The starting design is a 94-residue minibinder that sits against the strands of its target, a phage tail tube protein from Hyphomicrobiales.

Target sequence: MDNKGGRVSISINGVNYSPREASVKISPTTVEMENGANGDGTGYSTVKPVLAAADISFDRGQTSGIKWDNAMLLADINVTVNEMDTGVSHLLTSARWSGRPELDTATGEITGLKVETDKYQAV

Starting design: SENLDLTATIKIKGGKKVKAPARLVIFPEDDGKVLLLITMYDVEIEDKGEIEKYNLTNTPEMPKDSEEYLNLKIKGTNTLIIDGKVIELEFILQ

Co-folded model of the target and the binder:
């Protein structure tokens, strides 16, 4: 049985989480390419600096003990995503939460958050 | 960066001591500091009467002095959250 996303370890400021569904999306680069066309039909490319990011799905049980308030959003955090099947570890240090949390009181899911940093490393 | 394969001795709070394979990754940062990544593999933790295996990651601060670094006696704590249950543990790498 293939388990492409179920073998990750996520650490946020030293607290390990086991995501209910193994869905972590990493945006490792700090540039974004935009391509376009000039009026004469020739192409061009531009480079836009961006932050590296990790989009991690949570449920309330996985975030017990976290206060979802403004102070949480302003905190510097260190996030490590360890892919056990590949052996690759993704480190997003001195990171900040991006976005705002949305808590669904019926399901207990927390969405609308990702972490962003200019200090991304992969090992 | 440098990788070291070690053994973690882990004491689970309120539980028993276990051993697990561990990896220490050491990589330099731009300001001359060193970042340590510690991963402990297949840590056996009893949950709801069943033993499950977890991979735990910690990024501890630089060791207090060079003796701890040179001897690779990295120790620390870690927290694991499973369905809202908080499990605290202590570890020593050797």
């Amino acid at each position: 049985m293939d388990n492409k996303g179920g073998r990750v370890s996520i650490s946020i400021n030293g607290v390990n989480y086991s995501p209910r569904e193994a869905s972590v999306k990493i945006s490792p680069t700090t540039v974004e390419m935009e391509n376009g066309a000039n009026g004469d039909g020739t192409g061009y490319s531009t480079v836009k600096p961006v932050l590296a990011a990790a989009d991690i799905s949570f449920d309330r049980g996985q975030t017990s003990g976290i206060k979802w308030d403004n102070a949480m959003l302003l905190a510097d955090i260190n996030v490590t995503v360890n892919e056990m099947d590949t052996g690759v570890s993704h480190l997003l240090t001195s990171a900040r939460w991006s976005g705002r949390p949305e808590l669904d009181t019926a399901t207990g899911e927390i969405t609308g958050l990702k972490v962003e940093t200019d200090k991304y490393q992969a090992v | 960066s440098e990788n070291l394969d070690l053994t973690a001795t882990i004491k689970i709070k309120g539980g028993k001591k276990v051993k697990a394979p561990a990896r220490l990754v050491i990589f330099p940062e731009d300001d001359g500091k060193v970042l340590l990544l510690i991963t402990m593999y297949d840590v056996e933790i009893e949950d709801k009467g069943e033993i499950e295996k977890y991979n735990l990651t910690n990024t501890p601060e630089m060791p207090k002095d060079s003796e701890e670094y040179l001897n690779l006696k990295i120790k620390g704590t870690n927290t694991l959250i499973i369905d809202g249950k908080v499990i605290e543990l202590e570890f020593i790498l050797q």

The binder's seventh strand pairs backbone to backbone with the target at Asn16, while its fifth hydrogen-bonds to target Ser9, Ser11 and Asn16. Binder Val25 and Phe27 cover a patch formed by target Leu91, Gln121 and Val123, and binder Asp83 makes a salt bridge with target Arg20.

All structures and effects described here come from computation, not experiment. Each variant adds substitutions to the running best and is compared with it.

Problem: Binder Leu56 and Leu80 both rest on target Asn16, while Glu29 has no steady contact. Is E29D/L56E/L80V predicted to weaken binding?

Solution: Yes, it is, and no reliable pose emerges. A charged glutamate and a shorter valine may cover Asn16 less well than the leucines do. The starting design stays.

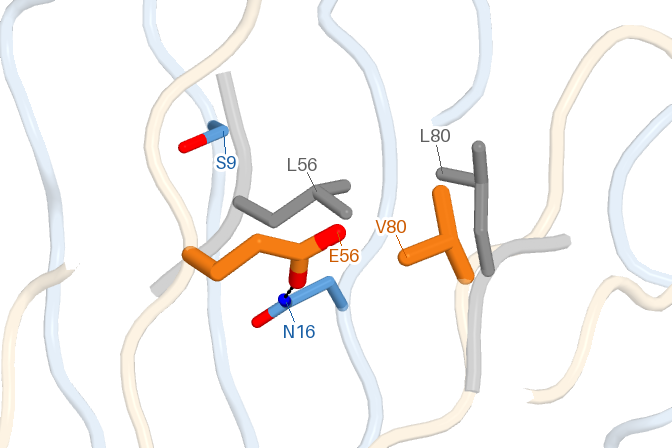
L56E and L80V near target Ser9 and Asn16, with old side chains gray, new ones orange and target residues blue. These views use one predicted model apiece and draw its polar contacts as dashes; the discussion ignores those that don't recur across predictions.

Problem: Binder Phe27 packs against target Leu91, Gln121 and Val123, Thr39 grazes target Asn82, and Thr59 has no steady partner. Is predicted binding preserved, improved, or reduced following F27I/T39I/T59V?

Solution: Greatly improved, making this the running best. The new contacts are light: Ile27 with target Leu91, Thr93 and Gln121, Ile39 with Asn82, Ser89, Leu91 and Val123, and Val59 with Gly14. Binder Leu35 also settles on target Thr93, Asp30 pairs with target Lys119, and Lys53 hydrogen-bonds to target Arg7. Compact nonpolar side chains may let the sheets fit better, though no single substitution can take the credit.

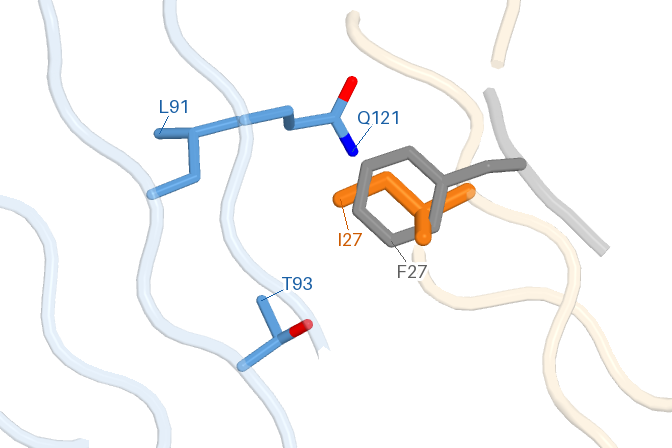
F27I beside target Leu91, Thr93 and Gln121, with the old binder overlaid on the new pose.

Problem: Binder Ile39 brushes the patch around target Leu91. Binder Asn55 hydrogen-bonds to target Ser9 and Asn82 and packs against Asn82 and Met84. Is the I39T/N55G variant a stronger binder in the model?

Solution: No, it's much weaker, with no dependable pose. Glycine removes a packing side chain and may loosen the fifth strand, while threonine offers the patch less nonpolar surface.

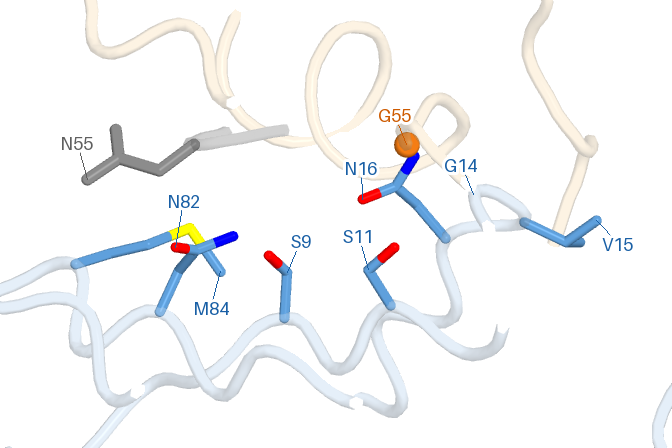
N55G overlaid on the earlier pose, near target Ser9, Asn82 and Met84.

Problem: Binder Lys53 hydrogen-bonds to target Arg7, binder Asn78 does so to target Asn16, and Gly84 skims target Ser64. Is K53R/N78D/G84H expected to weaken binding?

Solution: Yes, severely, and the binder's placement becomes uncertain. Aspartate cannot donate a hydrogen bond as asparagine can, and histidine may strain a loop suited to glycine.

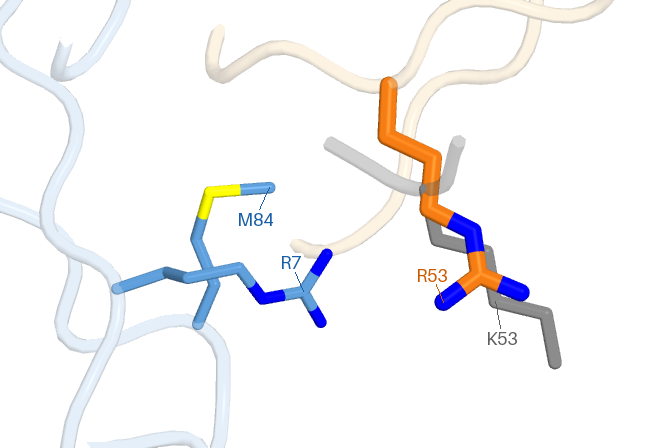
K53R near target Arg7 and Met84.

Problem: Binder Thr57 hydrogen-bonds to target Ser11, Asn16 and Asn82 and packs against Ser11 and Thr80. Asp5 and Met40 make no steady contact. Is modelled binding preserved, improved, or reduced following D5Y/M40L/T57S?

Solution: Improved, so these substitutions carry forward. Ser57 keeps the hydrogen bonds and adds one to target Thr80, while Tyr5 and Leu40 stay off the interface. The pose shifts: binder Arg23 reaches the backbone of target Gly87, and Val25 and Leu37 pack against target Val123 and Thr80, respectively. The links to target Arg7, Lys119 and Gln121 go. A smaller hydroxyl side chain may fit this polar spot better, though the other substitutions could contribute.

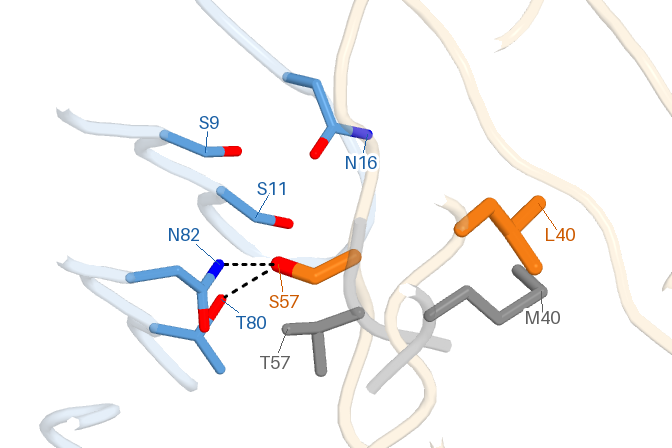
T57S and M40L, with target Ser11, Asn16, Thr80 and Asn82.

Problem: Binder Arg23 bonds to the backbone of target Gly87, and Leu35 lightly touches target Thr93 and Gln121. Binder Asp83 forms salt bridges with target Arg20 and Arg60. Is R23S/L35A/D83R predicted to be a stronger binder?

Solution: No, it's far weaker and lacks a convincing pose. Arg83 would bring positive charge to the target's arginines, a likely source of repulsion, and the other substitutions shorten contacting side chains.

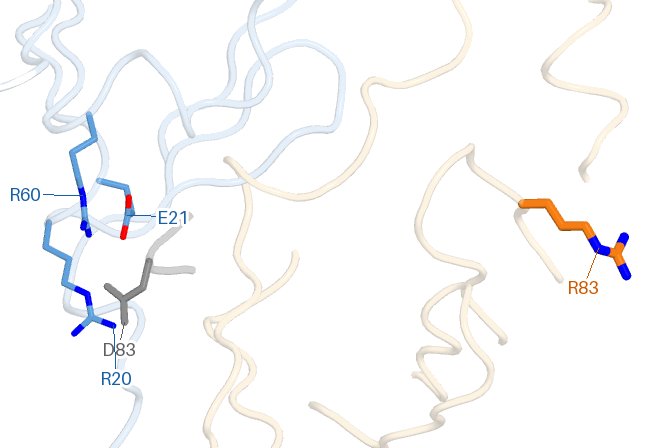
D83R overlaid on the earlier pose, near target Arg20, Glu21 and Arg60.

Problem: Binder Leu37 packs against target Thr80 and Leu91, while Ile74 has no steady contact. Does L37S/I74V weaken predicted binding?

Solution: No, it strengthens it, and this becomes the running best. Ser37 only grazes the same residues, and Val74 stays clear. Binder Val25 gains target Leu91, Arg23 moves from target Gly87 to Val123, and Ser1 hydrogen-bonds to target Gln121, though Ile39 eases off target Asn82. Less bulk at position 37 may let its neighbours settle.

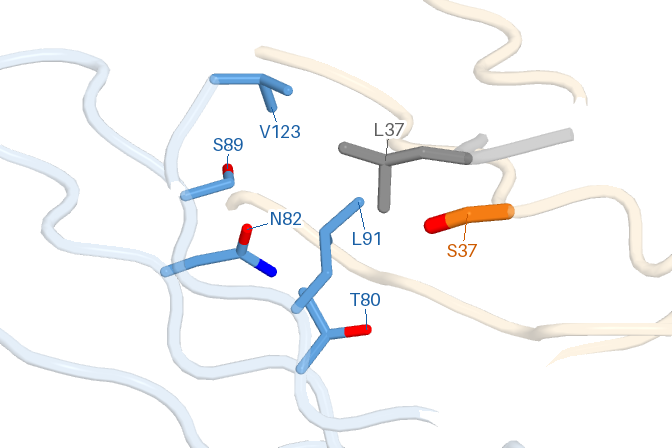
L37S beside target Thr80 and Leu91.

Problem: Binder Arg23 lies on target Val123 and Leu56 on target Asn16. Binder Thr79 pairs with the target backbone at Gly14 and Asn16 and packs against Val15. Is predicted binding preserved, improved, or reduced following R23M/L56R/T79K?

Solution: Sharply reduced, with no trustworthy pose. Lysine lacks threonine's strand-favoring branch, and long, charged side chains at positions 56 and 79 may disturb the pairing around target Asn16.

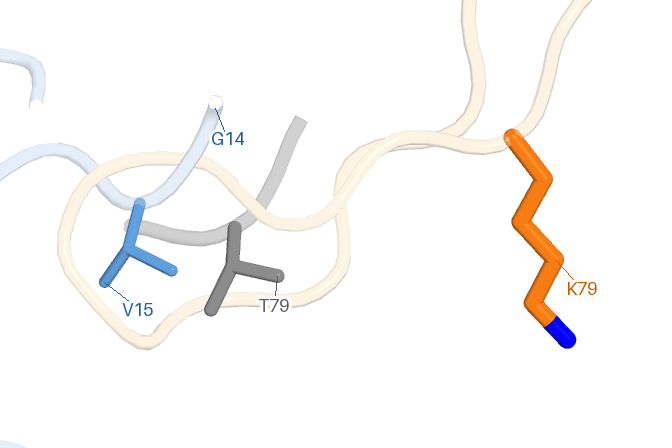
T79K overlaid on the earlier pose, near target Gly14 and Val15.

Problem: Binder Val25 covers target Leu91 and Val123, Ser57 hydrogen-bonds to target Ser11, Asn16 and Asn82, and Val59 rests on target Asn78. Is the V25K/S57N/V59I variant expected to bind more strongly?

Solution: No, much more weakly. Asn57 gains a hydrogen bond to target Ser9 but loses Asn82. Ile59 adds target Leu91, while Lys25 loses it, and binder Ser1 and Arg23 let go of their partners. Lysine's charge probably suits this nonpolar patch poorly.

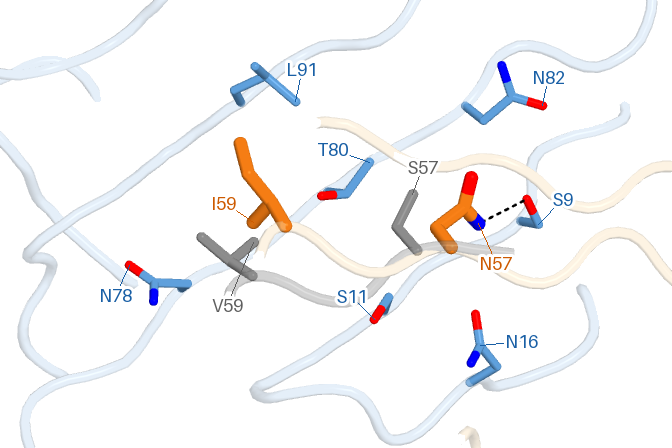
S57N and V59I among target Ser9, Asn78, Asn82 and Leu91.

Problem: Binder Val25 sits on target Leu91 and Val123, and Leu80 on target Asn16. Does V25H/L80S weaken binding in the model?

Solution: Yes, greatly. His25 keeps only Val123, and Ser80 hardly reaches Asn16. The pose shifts, and binder Ser1, Arg23 and Tyr54 lose contacts while others form, including Val59 with target Thr93. Both substituted positions seem to prefer aliphatic side chains.

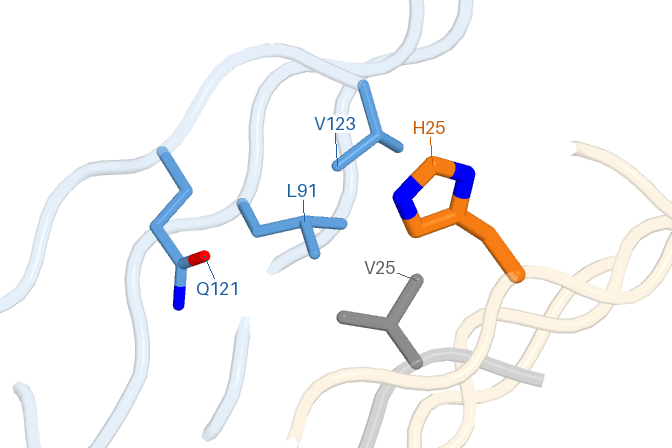
V25H near target Leu91, Gln121 and Val123.

Problem: Binder Asp47 skims target Arg20, while Asp30 and Lys85 have no steady partners. Is computed binding preserved, improved, or reduced following D30E/D47F/K85N?

Solution: Reduced. Phe47 also just skims Arg20, and the other two remain out of contact. Binder Tyr54 and Leu80 gain packing, but Asn58 loses its bond to target Gly14 and Ile81 leaves target Ser64. Removing a negative charge near Arg20 may matter, though the contacts give no clear explanation.

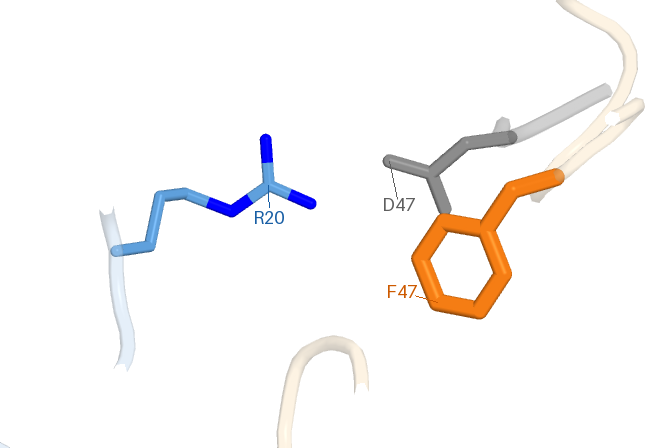
D47F beside target Arg20.

Problem: Binder Ser1 hydrogen-bonds to target Gln121, and Ile27 packs against target Thr93. Is S1T/I27V a stronger binder by prediction?

Solution: No, it's weaker. Thr1 retains only a light touch on Gln121, and Val27 just brushes Thr93 and Gln121. Valine may be too short to fill the space, and the lost hydrogen bond could add to the cost.

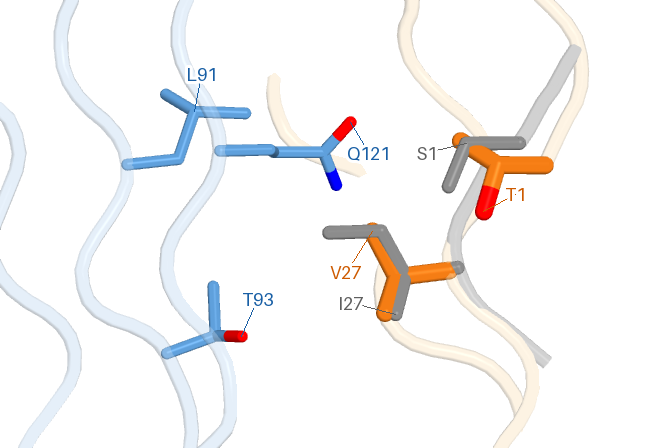
I27V and S1T near target Leu91, Thr93 and Gln121.

Problem: Binder Arg23 rests on target Val123 and Leu35 on target Thr93, while Ile39 grazes target Asn82, Ser89 and Val123. Is R23M/L35V/I39F predicted to weaken binding?

Solution: Yes, by a wide margin. Met23 keeps Val123, Phe39 packs broadly across target Thr80, Asn82, Ser89, Leu91 and Val123, and binder Glu29 pairs with target Lys119. But Val35 loses its contact, and binder Val25, Asn55 and Asn58 give up target Leu91, Asn82 and Gly14, respectively. The ring may win its contacts by crowding out its neighbours.

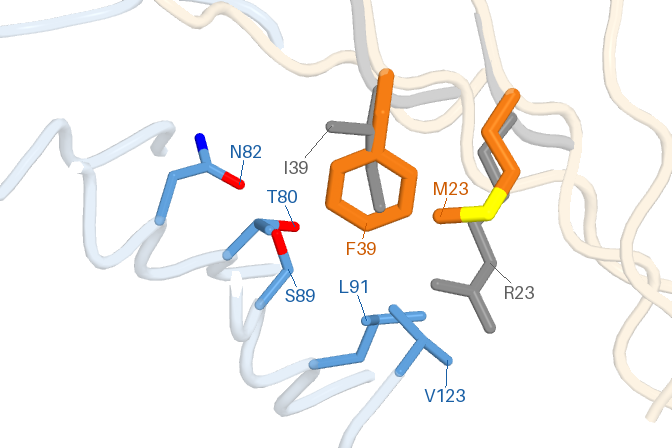
I39F and R23M against target Thr80, Asn82, Ser89, Leu91 and Val123.

Problem: Binder Arg23, Ile27 and Leu56 pack against target Val123, Thr93 and Asn16, respectively. Is predicted binding preserved, improved, or reduced following R23Q/I27A/L56S?

Solution: Greatly reduced, and no pose is credible. Each side chain gets shorter, which probably thins the packing on both sides of the interface.

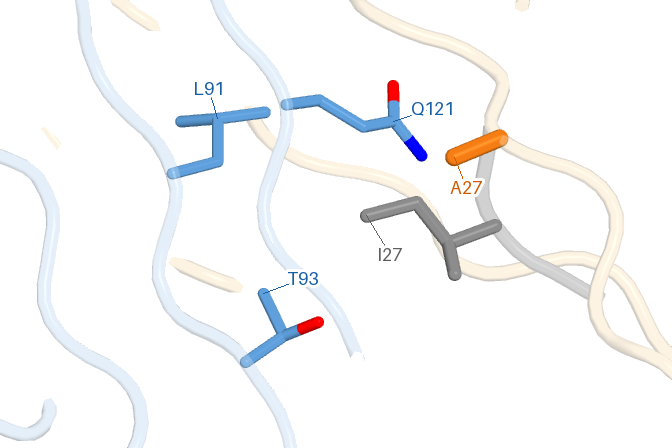
I27A near target Leu91, Thr93 and Gln121.

Problem: Binder Glu52 brushes target Arg20, Asp83 forms a salt bridge with it, and Val59 lies on target Asn78. Is the E52M/V59G/D83S variant modelled as a stronger binder?

Solution: No, it's far weaker, with no settled pose. Stripping negative charge from around Arg20 is a plausible cause, as is losing valine's packing.

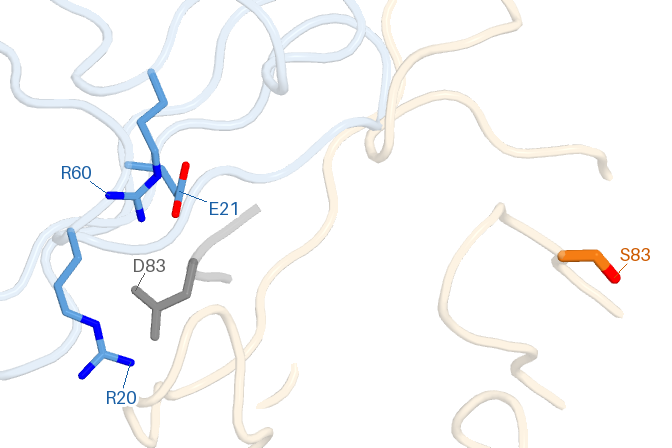
D83S overlaid on the earlier pose, near target Arg20, Glu21 and Arg60.

Problem: Binder Lys53 lightly touches target Arg7 and Met84, and binder Asn78 hydrogen-bonds to target Asn16. Is K53R/N78F expected to weaken binding?

Solution: Yes, heavily, and the pose is again uncertain. Phenylalanine cannot replace the amide's hydrogen bond. Still, both substitutions at position 78 come with K53R, so the effects cannot be separated.

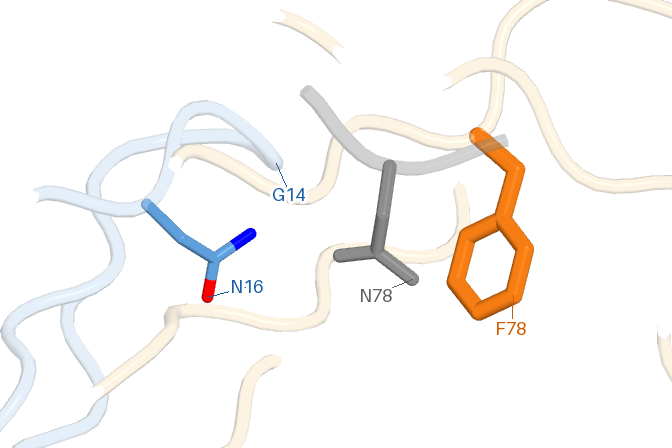
N78F overlaid on the earlier pose, near target Gly14 and Asn16.

Problem: Binder Ser37 grazes target Thr80 and Leu91. Binder Ile81 packs against target Val15, Tyr17, Glu21 and Ser64 and pairs with the backbone of Asn16 and Ser18. Is predicted binding preserved, improved, or reduced following S37D/I81M?

Solution: Much reduced. Asp37 makes the same light contacts, now with a charge beside Leu91. Met81 keeps Val15, Tyr17 and Asn16 but loses the rest, and binder Asn58 releases target Gly14. Flexible methionine may hold the strand in place less well than branched isoleucine.

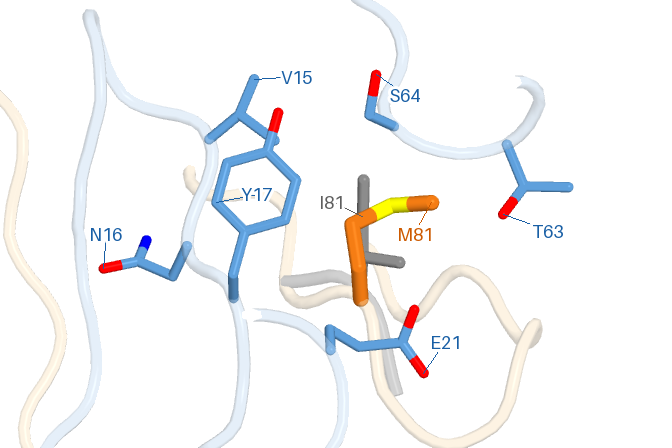
I81M among target Val15, Asn16, Tyr17, Glu21 and Ser64.

The best design overall carries D5Y/F27I/L37S/T39I/M40L/T57S/T59V/I74V. It is predicted to bind far better than the start, with a confidently modelled interface.

Final design: SENLYLTATIKIKGGKKVKAPARLVIIPEDDGKVLLSIILYDVEIEDKGEIEKYNLSNVPEMPKDSEEYLNLKVKGTNTLIIDGKVIELEFILQ

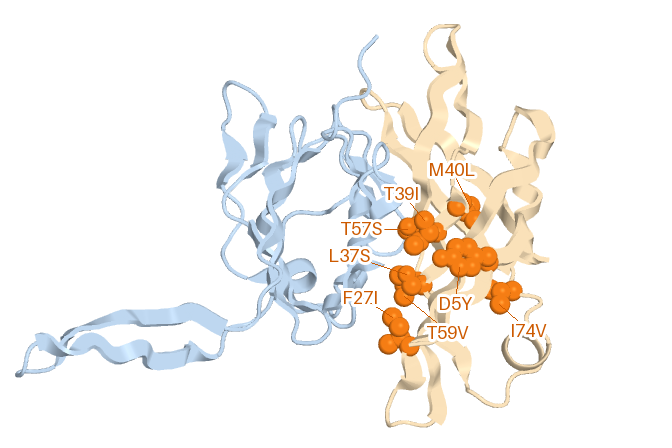
The whole final complex, with the target pale blue, the binder pale orange and the changed side chains as orange spheres.

Since substitutions always come in groups, preferences at single positions are inferences. The predictions favor a binder strand paired along target Gly14 to Ser18, with branched Thr79 and Ile81. Around target Asn16, they favor the binder's Leu56 and Leu80 for packing and its Asn78 for a hydrogen bond. Binder Asn55 and a small hydroxyl at position 57 suit the polar stretch of target Ser9, Ser11 and Asn82, and Val59 suits target Asn78.

Over target Leu91, Thr93 and Val123, the favored binder residues are aliphatic Val25, Ile27, Leu35 and Ile39, alongside a small, neutral Ser37 and the long Arg23. Binder Ser1 bonds to target Gln121, and acidic Asp83 answers target Arg20. The predictions argue against charges at binder positions 25, 37 and 56, aromatic rings at 25 and 39, trimming the side chains at 27, 35, 56 and 80, and removing negative charge near target Arg20.